Engineer: The surface to cover is a stretch of β-strand with helices beside it, on a bacterial GNAT family N-acetyltransferase. The binder is a 78-residue minibinder.
Target sequence: MVENFQSLSAFERDMAEHGYEYWFVMADGEDGQPQVVGYTGGHEEPETNRFFISKIYLLAQHRGRGFARQVVEFYDRLCRERGLGAMYLTVNKHNELGVRAYKGTGFAVIDAVETDIGEGFIMDDYVMERPAGLRA
Starting design, the first baseline: QFYIDANGEYYIVGGNFYFFRIDKEALERYKDDIEKLKKFISHLISNPKTKEEREIIKEELKIIFKQFGADELVDFIN

Predicted structure:
């Protein structure tokens, strides 16, 4: 059954069912004071020995400057410390820049979900996975 | 390079990045510095250029903070 991702209530239910963890992504500002540049989070999936990444959000002025690679390296370290074999995420396949960015950090498409939403529209998501310990 | 401090928070040496955990225990450690957390939240919810993106971030953060029992931060976003 394909869950429709259109509502925040589905996100809230999923958080209630899993042990979610979240982090602010921080960088030092010019004045030496910390500033937030984004947030990220997800949960462990023991059934498959992976970490599900629910969100990687970076403020627009920080995208494309290596920050996304640093977040992936953070998850790589987290997976290795916890003995998790991989990390994975979902992304709409029409987000072509996002898909390319994830491939550039070592993610590969391992599945695709197509949902016919009527009137000739198809909602398509990729599942992308990155093994832990992969050199970026 | 990454290292973990005594509170389980990740730092990037020389990269000027670090990852600040948002969980019940970490939020309790910040109680005496709640205004700093509010500044972080304000930055996240006010910087996106579209109203739609700002609203999505607001709602996601409220859900996260509600799950971790941080009612003051939920109220602050509202």
């Amino acid at each position: 059954m394909v869950e429709n991702f259109q509502s925040l209530s589905a996100f809230e239910r999923d958080m209630a069912e899993h042990g979610y963890e979240y982090w602010f992504v921080m960088a030092d500002g010019e004045d030496g004071q910390p500033q937030v540049v984004g947030y990220t989070g997800g949960h462990e999936e023991p059934e498959t020995n992976r970490f599900f990444i629910s969100k990687i959000y970076l403020l627009a002025q920080h995208r494309g400057r290596g920050f996304a690679r640093q977040v992936v390296e953070f998850y790589d370290r987290l997976c290795r410390e916890r003995g998790l074999g991989a990390m994975y995420l979902t992304v709409n396949k029409h987000n072509e820049l996002g898909v390319r960015a994830y491939k550039g950090t070592g993610f590969a498409v391992i599945d695709a979900v197509e949902t016919d939403i009527g009137e000739g529209f198809i909602m398509d998501d990729y599942v992308m996975e990155r093994p832990a310990g992969l050199r970026a | 390079q990454f290292y973990i401090d005594a509170n389980g928070e990740y730092y990037i040496v020389g990269g000027n990045f670090y990852f600040f955990r948002i969980d019940k225990e970490a939020l309790e450690r910040y109680k005496d510095d709640i205004e700093k957390l509010k500044k972080f939240i304000s930055h996240l919810i006010s910087n996106p250029k579209t109203k739609e993106e700002r609203e999505i971030i607001k709602e996601e953060l409220k859900i996260i903070f509600k799950q971790f029992g941080a009612d003051e931060l939920v109220d602050f976003i509202n």
How does this design sit on that surface?

Analyst: Binder strand 3 runs along a target strand, and Y18, F20 and I22 pair backbone to backbone with the target's M26, F24 and Y22. Between them, F17 reaches the target's F67 and Q70, while F19 fills a greasy pocket of W23, V25, T40, V71 and F74. Binder helices 2 and 3 cover the other side: L44 lies on F24, V36, G38, Y39 and L59, and E60 forms a salt bridge with K55. All of this, binding effects included, is computed and still needs testing at the bench.

Engineer: Start in the pocket, with F19Y on strand 3. Is predicted binding lower or higher after it?

Analyst: Neither; it is predicted to be essentially the same. F19 touches the target's W23, V25, T40, V71 and F74. Y19 keeps W23, V25 and F74, loses T40 and V71, and its side chain hydrogen-bonds to the backbone of Q70. The new polar contact may roughly offset the lost packing. The baseline keeps F19.

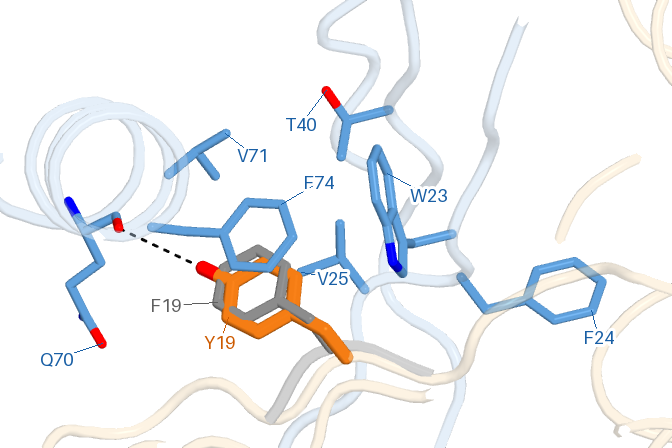
F19Y, with the old side chain in gray, the new one in orange and target residues including W23, V25, Q70 and F74 in blue. Dashes in these pictures mark polar contacts in a single prediction; the text counts only contacts that most of the models share.

Engineer: Next, a pair: N16W in the loop before strand 3, and E60W on helix 3. Compared with the baseline, has this variant improved predicted binding?

Analyst: No, predicted binding declines, and by a lot. N16 pairs through its backbone with the target's D28; W16 instead lies on R65, with a backbone hydrogen bond to Q70. E60 bonds to Y39, bridges to K55 and touches L8 and F11, whereas W60 only packs against Y39. The whole binder also shifts in the model. Losing the negative charge opposite K55 probably hurts, but the two substitutions can't be separated. Neither is kept.

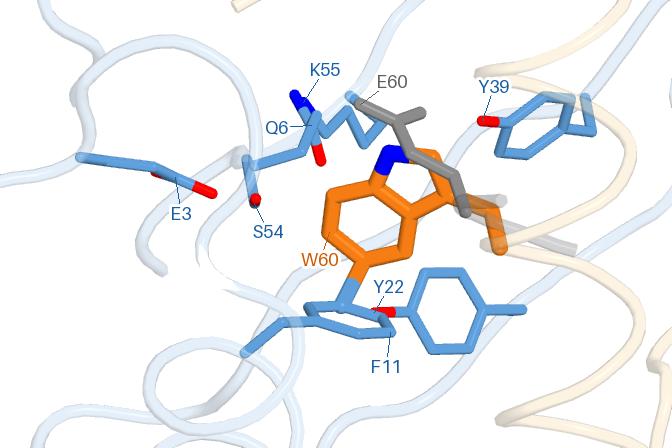
E60W, near target residues including F11, Y39 and K55.

Engineer: Take I4L, on strand 1 at the edge of the interface. What outcome for binding would you anticipate?

Analyst: Essentially no change. I4 only grazes the target's R77 and E81, and L4 has no lasting contact at all. One greasy side chain replaces another of the same size where little touches the target, so a flat prediction is unsurprising. I4 stays.

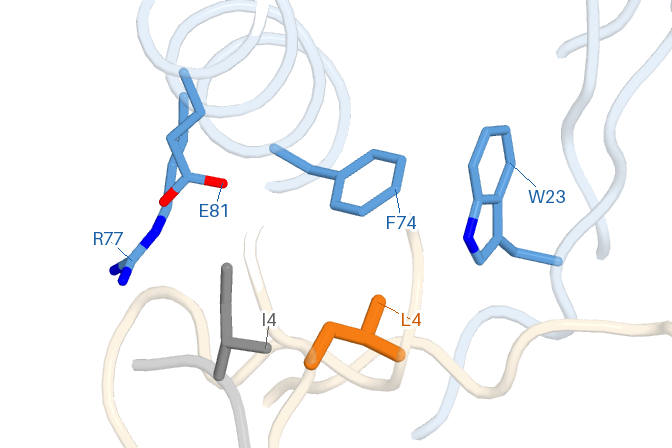
I4L, with the target's W23, F74, R77 and E81.

Engineer: Back to strand 3, where F17 faces the target's F67 and Q70. Would the F17L variant be a stronger or a weaker candidate for binding?

Analyst: Stronger, by prediction, and it becomes the new baseline. L17 holds on to F67 and Q70, adds V25 and A27, and gains a backbone hydrogen bond to Q70. Nearby, N16 picks up hydrogen bonds to Q70 and F40 reaches F24, while H43 lets go of L59. Leucine, smaller and without a ring, probably suits this mostly greasy spot better. As the only substitution here, it gets the credit.

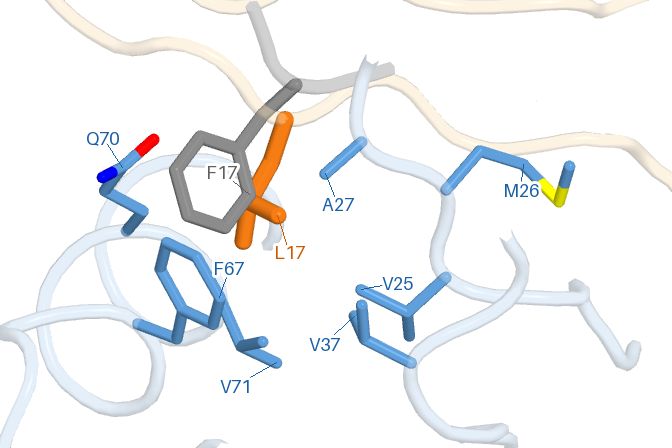
F17L, among target residues V25, A27, F67 and Q70.

Engineer: With L17 in place, consider G14V on strand 2 together with E60D on helix 3. What happens to binding in that variant?

Analyst: It likely goes up, so both substitutions join the baseline. G14 touches nothing on the target, while V14 packs against Q70, E73 and F74. D60 keeps E60's hydrogen bond to Y39 and salt bridge to K55, trading contact with F11 for contact with Y39. The added greasy surface at 14 may help, but no variant tests either substitution alone.

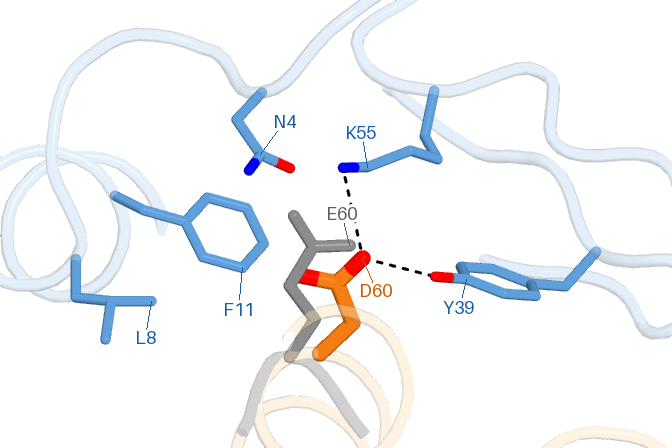
E60D, with target residues including F11, Y39 and K55.

Engineer: Now the first residue, Q1, whose backbone hydrogen-bonds to the target's R77. If Q1G were adopted, would it be worth keeping for binding?

Analyst: No, predicted binding declines with it. G1 merely brushes R77, and the hydrogen bond is gone. That loss is the likeliest reason, since nothing else changes. Q1 stays.

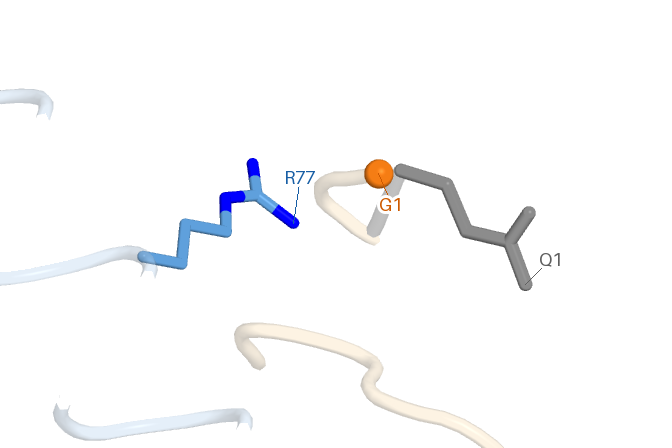
Q1G, beside the target's R77.

Engineer: Position 17 again, this time with a charge: L17E, paired with L61F on helix 3. Is predicted binding lower or higher?

Analyst: Lower, and by a wide margin. E17 still touches F67 and Q70 and keeps the backbone hydrogen bond to Q70, but it loses V25. F61 gains F24 and Y39, where L61 had only a glancing touch on F24. Elsewhere, H43 drops Q35 and F65 drops F24. A negative charge among greasy residues is a plausible culprit, though L61F could contribute. The baseline stands.

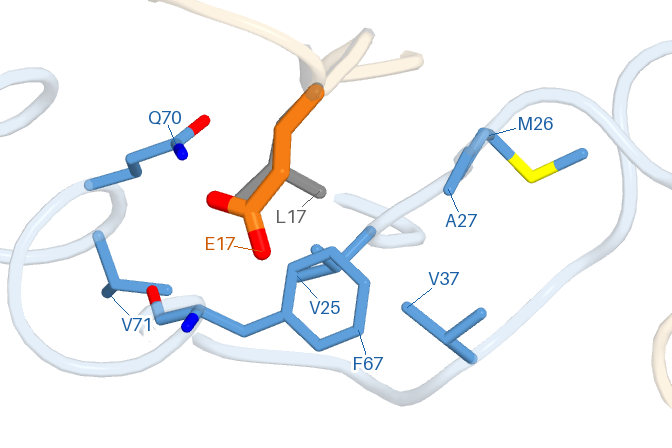
L17E, among target residues including V25, F67 and Q70.

Engineer: How about I22K, at the end of strand 3, with I41E on helix 2? Set against the baseline, does this pair improve predicted binding?

Analyst: No, predicted binding drops sharply. I22 pairs with the target's Y22 through the backbone and covers Y22, W23 and F24; I41 only skims F24. For the variant, the model settles on no reliable placement, so there are no new contacts to read. Putting a charge where I22 meets three aromatic residues likely hurts, but I41E changes at the same time. Both isoleucines stay.

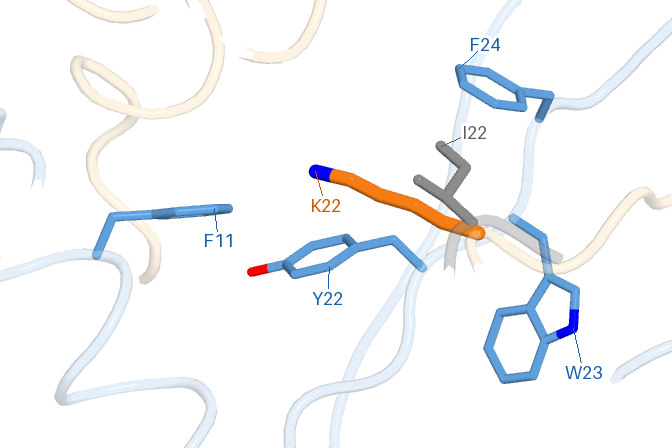
I22K, near the target's F11, Y22, W23 and F24.

Engineer: Consider N16D, in the loop facing the target's Q70, along with F68L near the end of helix 3. What would you anticipate for binding?

Analyst: An improvement, and both substitutions are carried forward. N16 has a backbone hydrogen bond to Q70; D16 keeps it and adds one from its side chain. L17 gives up its own backbone bond to Q70, and F65 loses F24. Position 68 touches nothing on the target before or after. The extra bond at 16 is a reasonable explanation, but F68L could still act through the binder's own fold.

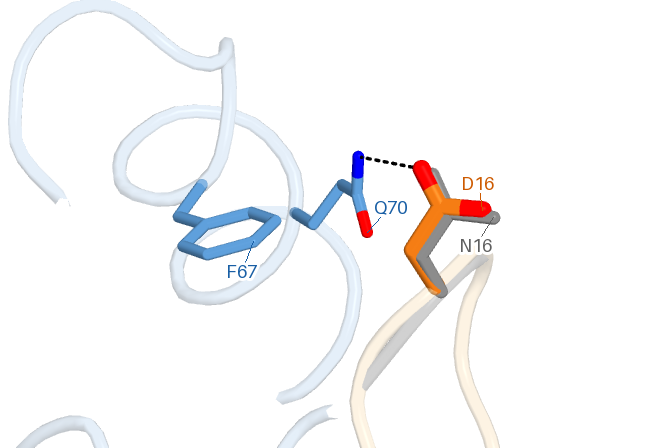
N16D, with the target's F67 and Q70.

Engineer: L44 on helix 2 covers F24, V36, G38, Y39 and L59. Would a variant with L44Y, plus E59Q on helix 3, be a stronger or a weaker candidate?

Analyst: Weaker, it seems, and by a large predicted margin. Y44 keeps all five contacts and even adds side-chain hydrogen bonds to the backbone of G38 and Y39. E59 only skims L8, and Q59 loses that. Further off, Y11 drops M26, and H43 drops Q35 and V36. These contacts don't account for so large a fall; the bulkier tyrosine may be straining the fit. L44 and E59 remain.

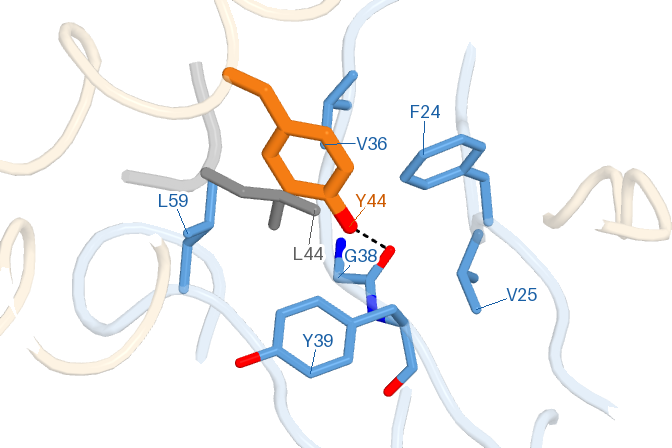
L44Y, with target residues including F24, V36, G38, Y39 and L59.

Engineer: L17F would put the original ring back at position 17, now in the improved background. What happens to binding?

Analyst: It likely goes down. F17 touches more of the target than L17 does, adding A27, V37, L58 and R65 to V25, F67 and Q70. But D16 loses its side-chain bond to Q70, and H43 loses V36. The larger ring may be disturbing its neighbors, so more contact doesn't mean better predicted binding here. L17 stays.

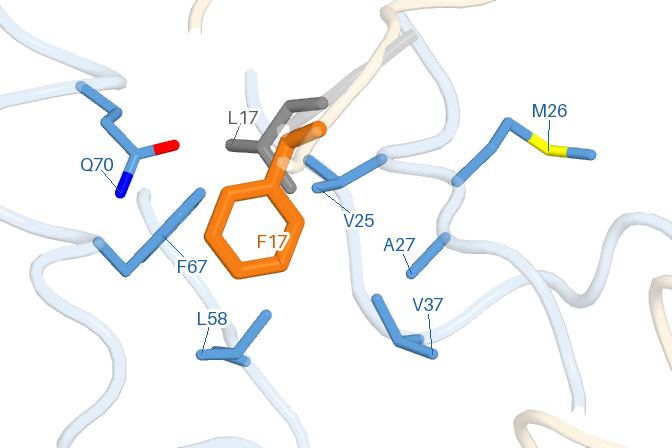
L17F, among target residues including V25, A27, L58, F67 and Q70.

Engineer: Next, R21Y on strand 3 with L44M on helix 2. If adopted, would the pair be worth keeping for binding?

Analyst: No, predicted binding falls steeply with it. R21 forms a salt bridge with the target's E21, though it also sits near the like-charged R82. Y21 still packs on E21 and W23 but can't form that bridge. M44 keeps F24, V36 and Y39 and loses G38 and L59. The lost charge pairing probably matters, but the two effects are tangled together. The baseline keeps R21 and L44.

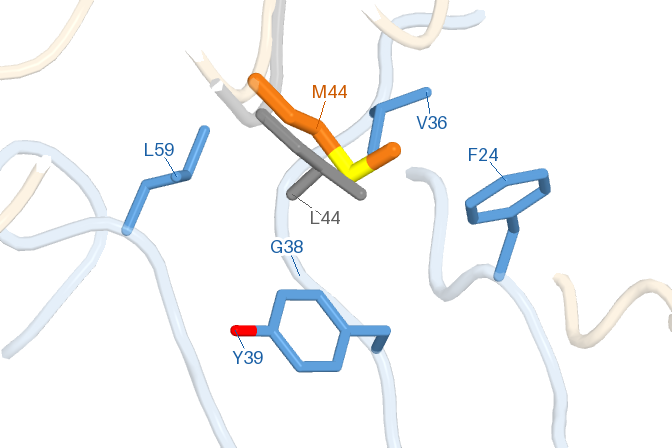
L44M, with the target's F24, V36, G38, Y39 and L59.

Engineer: One more size at position 17: L17V. Is predicted binding lower or higher?

Analyst: Lower. V17 still touches F67 and Q70 but no longer reaches V25. The shorter side chain probably leaves that spot underfilled. L17 stays.

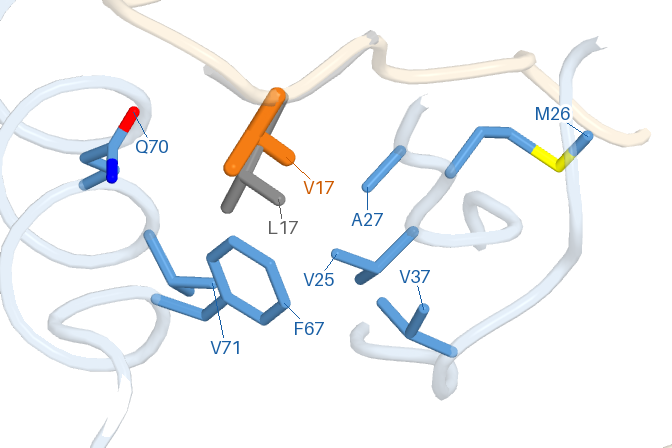
L17V, among target residues including V25, F67 and Q70.

Engineer: Take I41S on helix 2 with I57V on helix 3. Does this variant improve on the baseline's predicted binding?

Analyst: No, there is a large predicted decline. I41 just skims F24, while I57 packs on Y39 and Y57; S41 and V57 have no lasting target contact. The model also places the binder differently, so these losses may follow from the move rather than cause it. The polar serine may contribute, but the pair can't be untangled. Neither is kept.

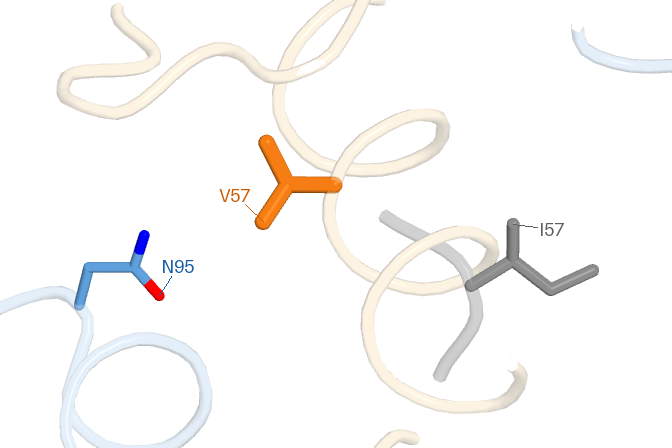
I57V, with the old binder laid onto the new pose and the target's N95 drawn.

Engineer: I22 comes up again, this time as I22L, with F65Y on helix 3. What would you anticipate?

Analyst: Essentially no change. L22 keeps the backbone pairing with Y22 and the packing on Y22, W23 and F24, and position 65 only grazes F24 either way. Leucine is as greasy as isoleucine and the same size, which fits the flat prediction. The baseline is unchanged.

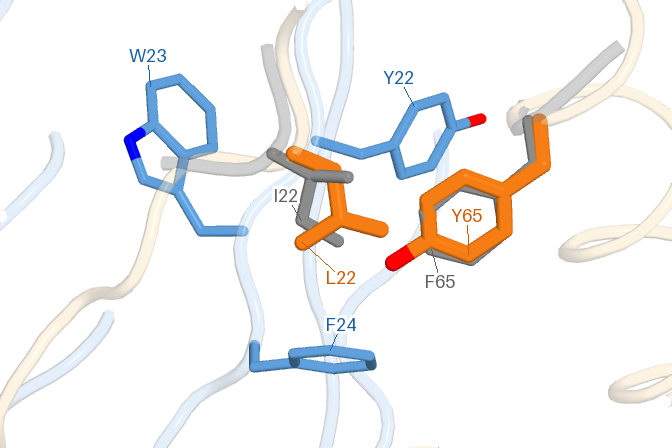
I22L and F65Y, near the target's Y22, W23 and F24.

Engineer: Would a variant with F20Q on strand 3 and L44M on helix 2 be stronger or weaker?

Analyst: Weaker, it seems, and by a large predicted margin. Q20 keeps the backbone pairing with F24 but loses F20's packing on it. M44 also loses F24, though it gains Y57. Swapping an aromatic side chain for a polar one against F24 likely costs binding, but L44M may share the blame. F20 and L44 stay.

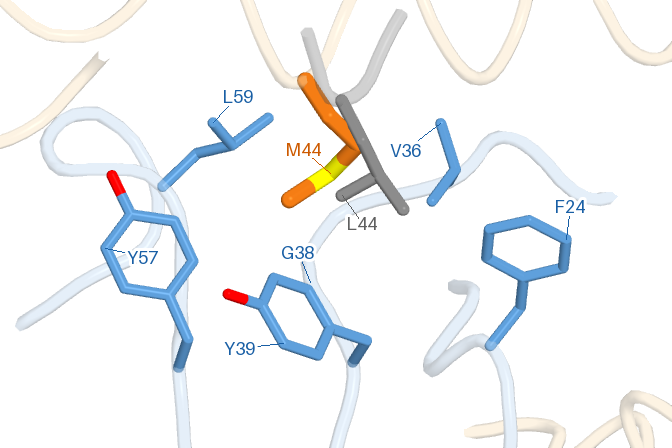
L44M, with target residues including F24, V36, Y39, Y57 and L59.

Engineer: And E52I on helix 3: what happens to binding?

Analyst: It likely stays put. Neither E52 nor I52 makes lasting contact with the target, so there is little at the interface to change. E52 is retained.

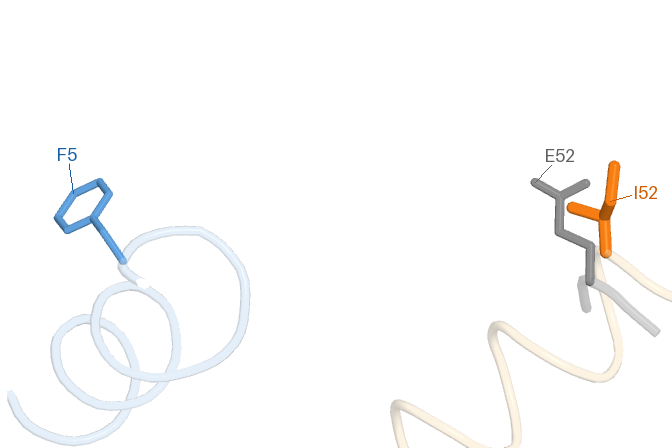
E52I, with the target's F5.

Engineer: Which design is best overall, then?

Analyst: The baseline set by N16D and F68L. It differs from the start by G14V, N16D, F17L, E60D and F68L, and its predicted binding is far better.
Best design: QFYIDANGEYYIVVGDLYFFRIDKEALERYKDDIEKLKKFISHLISNPKTKEEREIIKEDLKIIFKQLGADELVDFIN

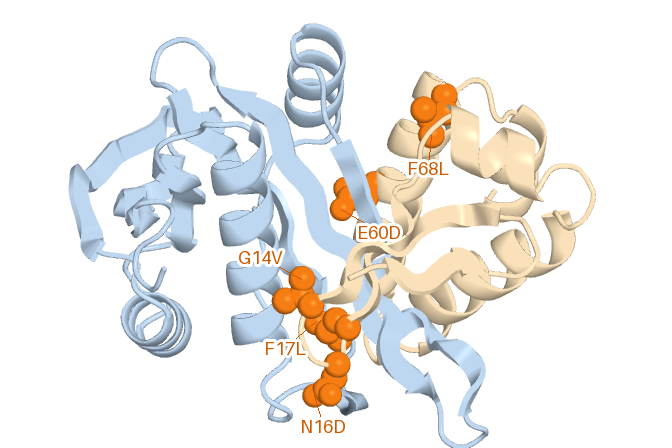
The whole final complex, target pale blue and binder pale orange, with the side chains that differ from the start as orange spheres.

Engineer: So what does this target want from a binder?

Analyst: The predictions favor a strand paired with the target's Y22 to M26, carrying greasy side chains. Position 17 is the best tested: leucine beats both phenylalanine and valine in single substitutions, and glutamate fell badly alongside L61F. Position 19 accepts phenylalanine or tyrosine. Position 22 accepts isoleucine or leucine, and the lysine variant did poorly, though with I41E. At 20, keep phenylalanine against F24; at 44, keep leucine, since every variant that changed it fell sharply, always with a partner substitution.

Around that core, charge should match the target: arginine at 21 facing E21, and an acid at 60 facing K55. Aspartate at 16, bonding to Q70, and valine at 14 look favorable, though each arrived with a partner. Q1's backbone bond to R77 also seems worth keeping. Avoid charged or polar side chains against the aromatic strand, and don't assume a bigger side chain with more contacts is better. Positions 4 and 52, at or beyond the edge, matter little in the substitutions tried.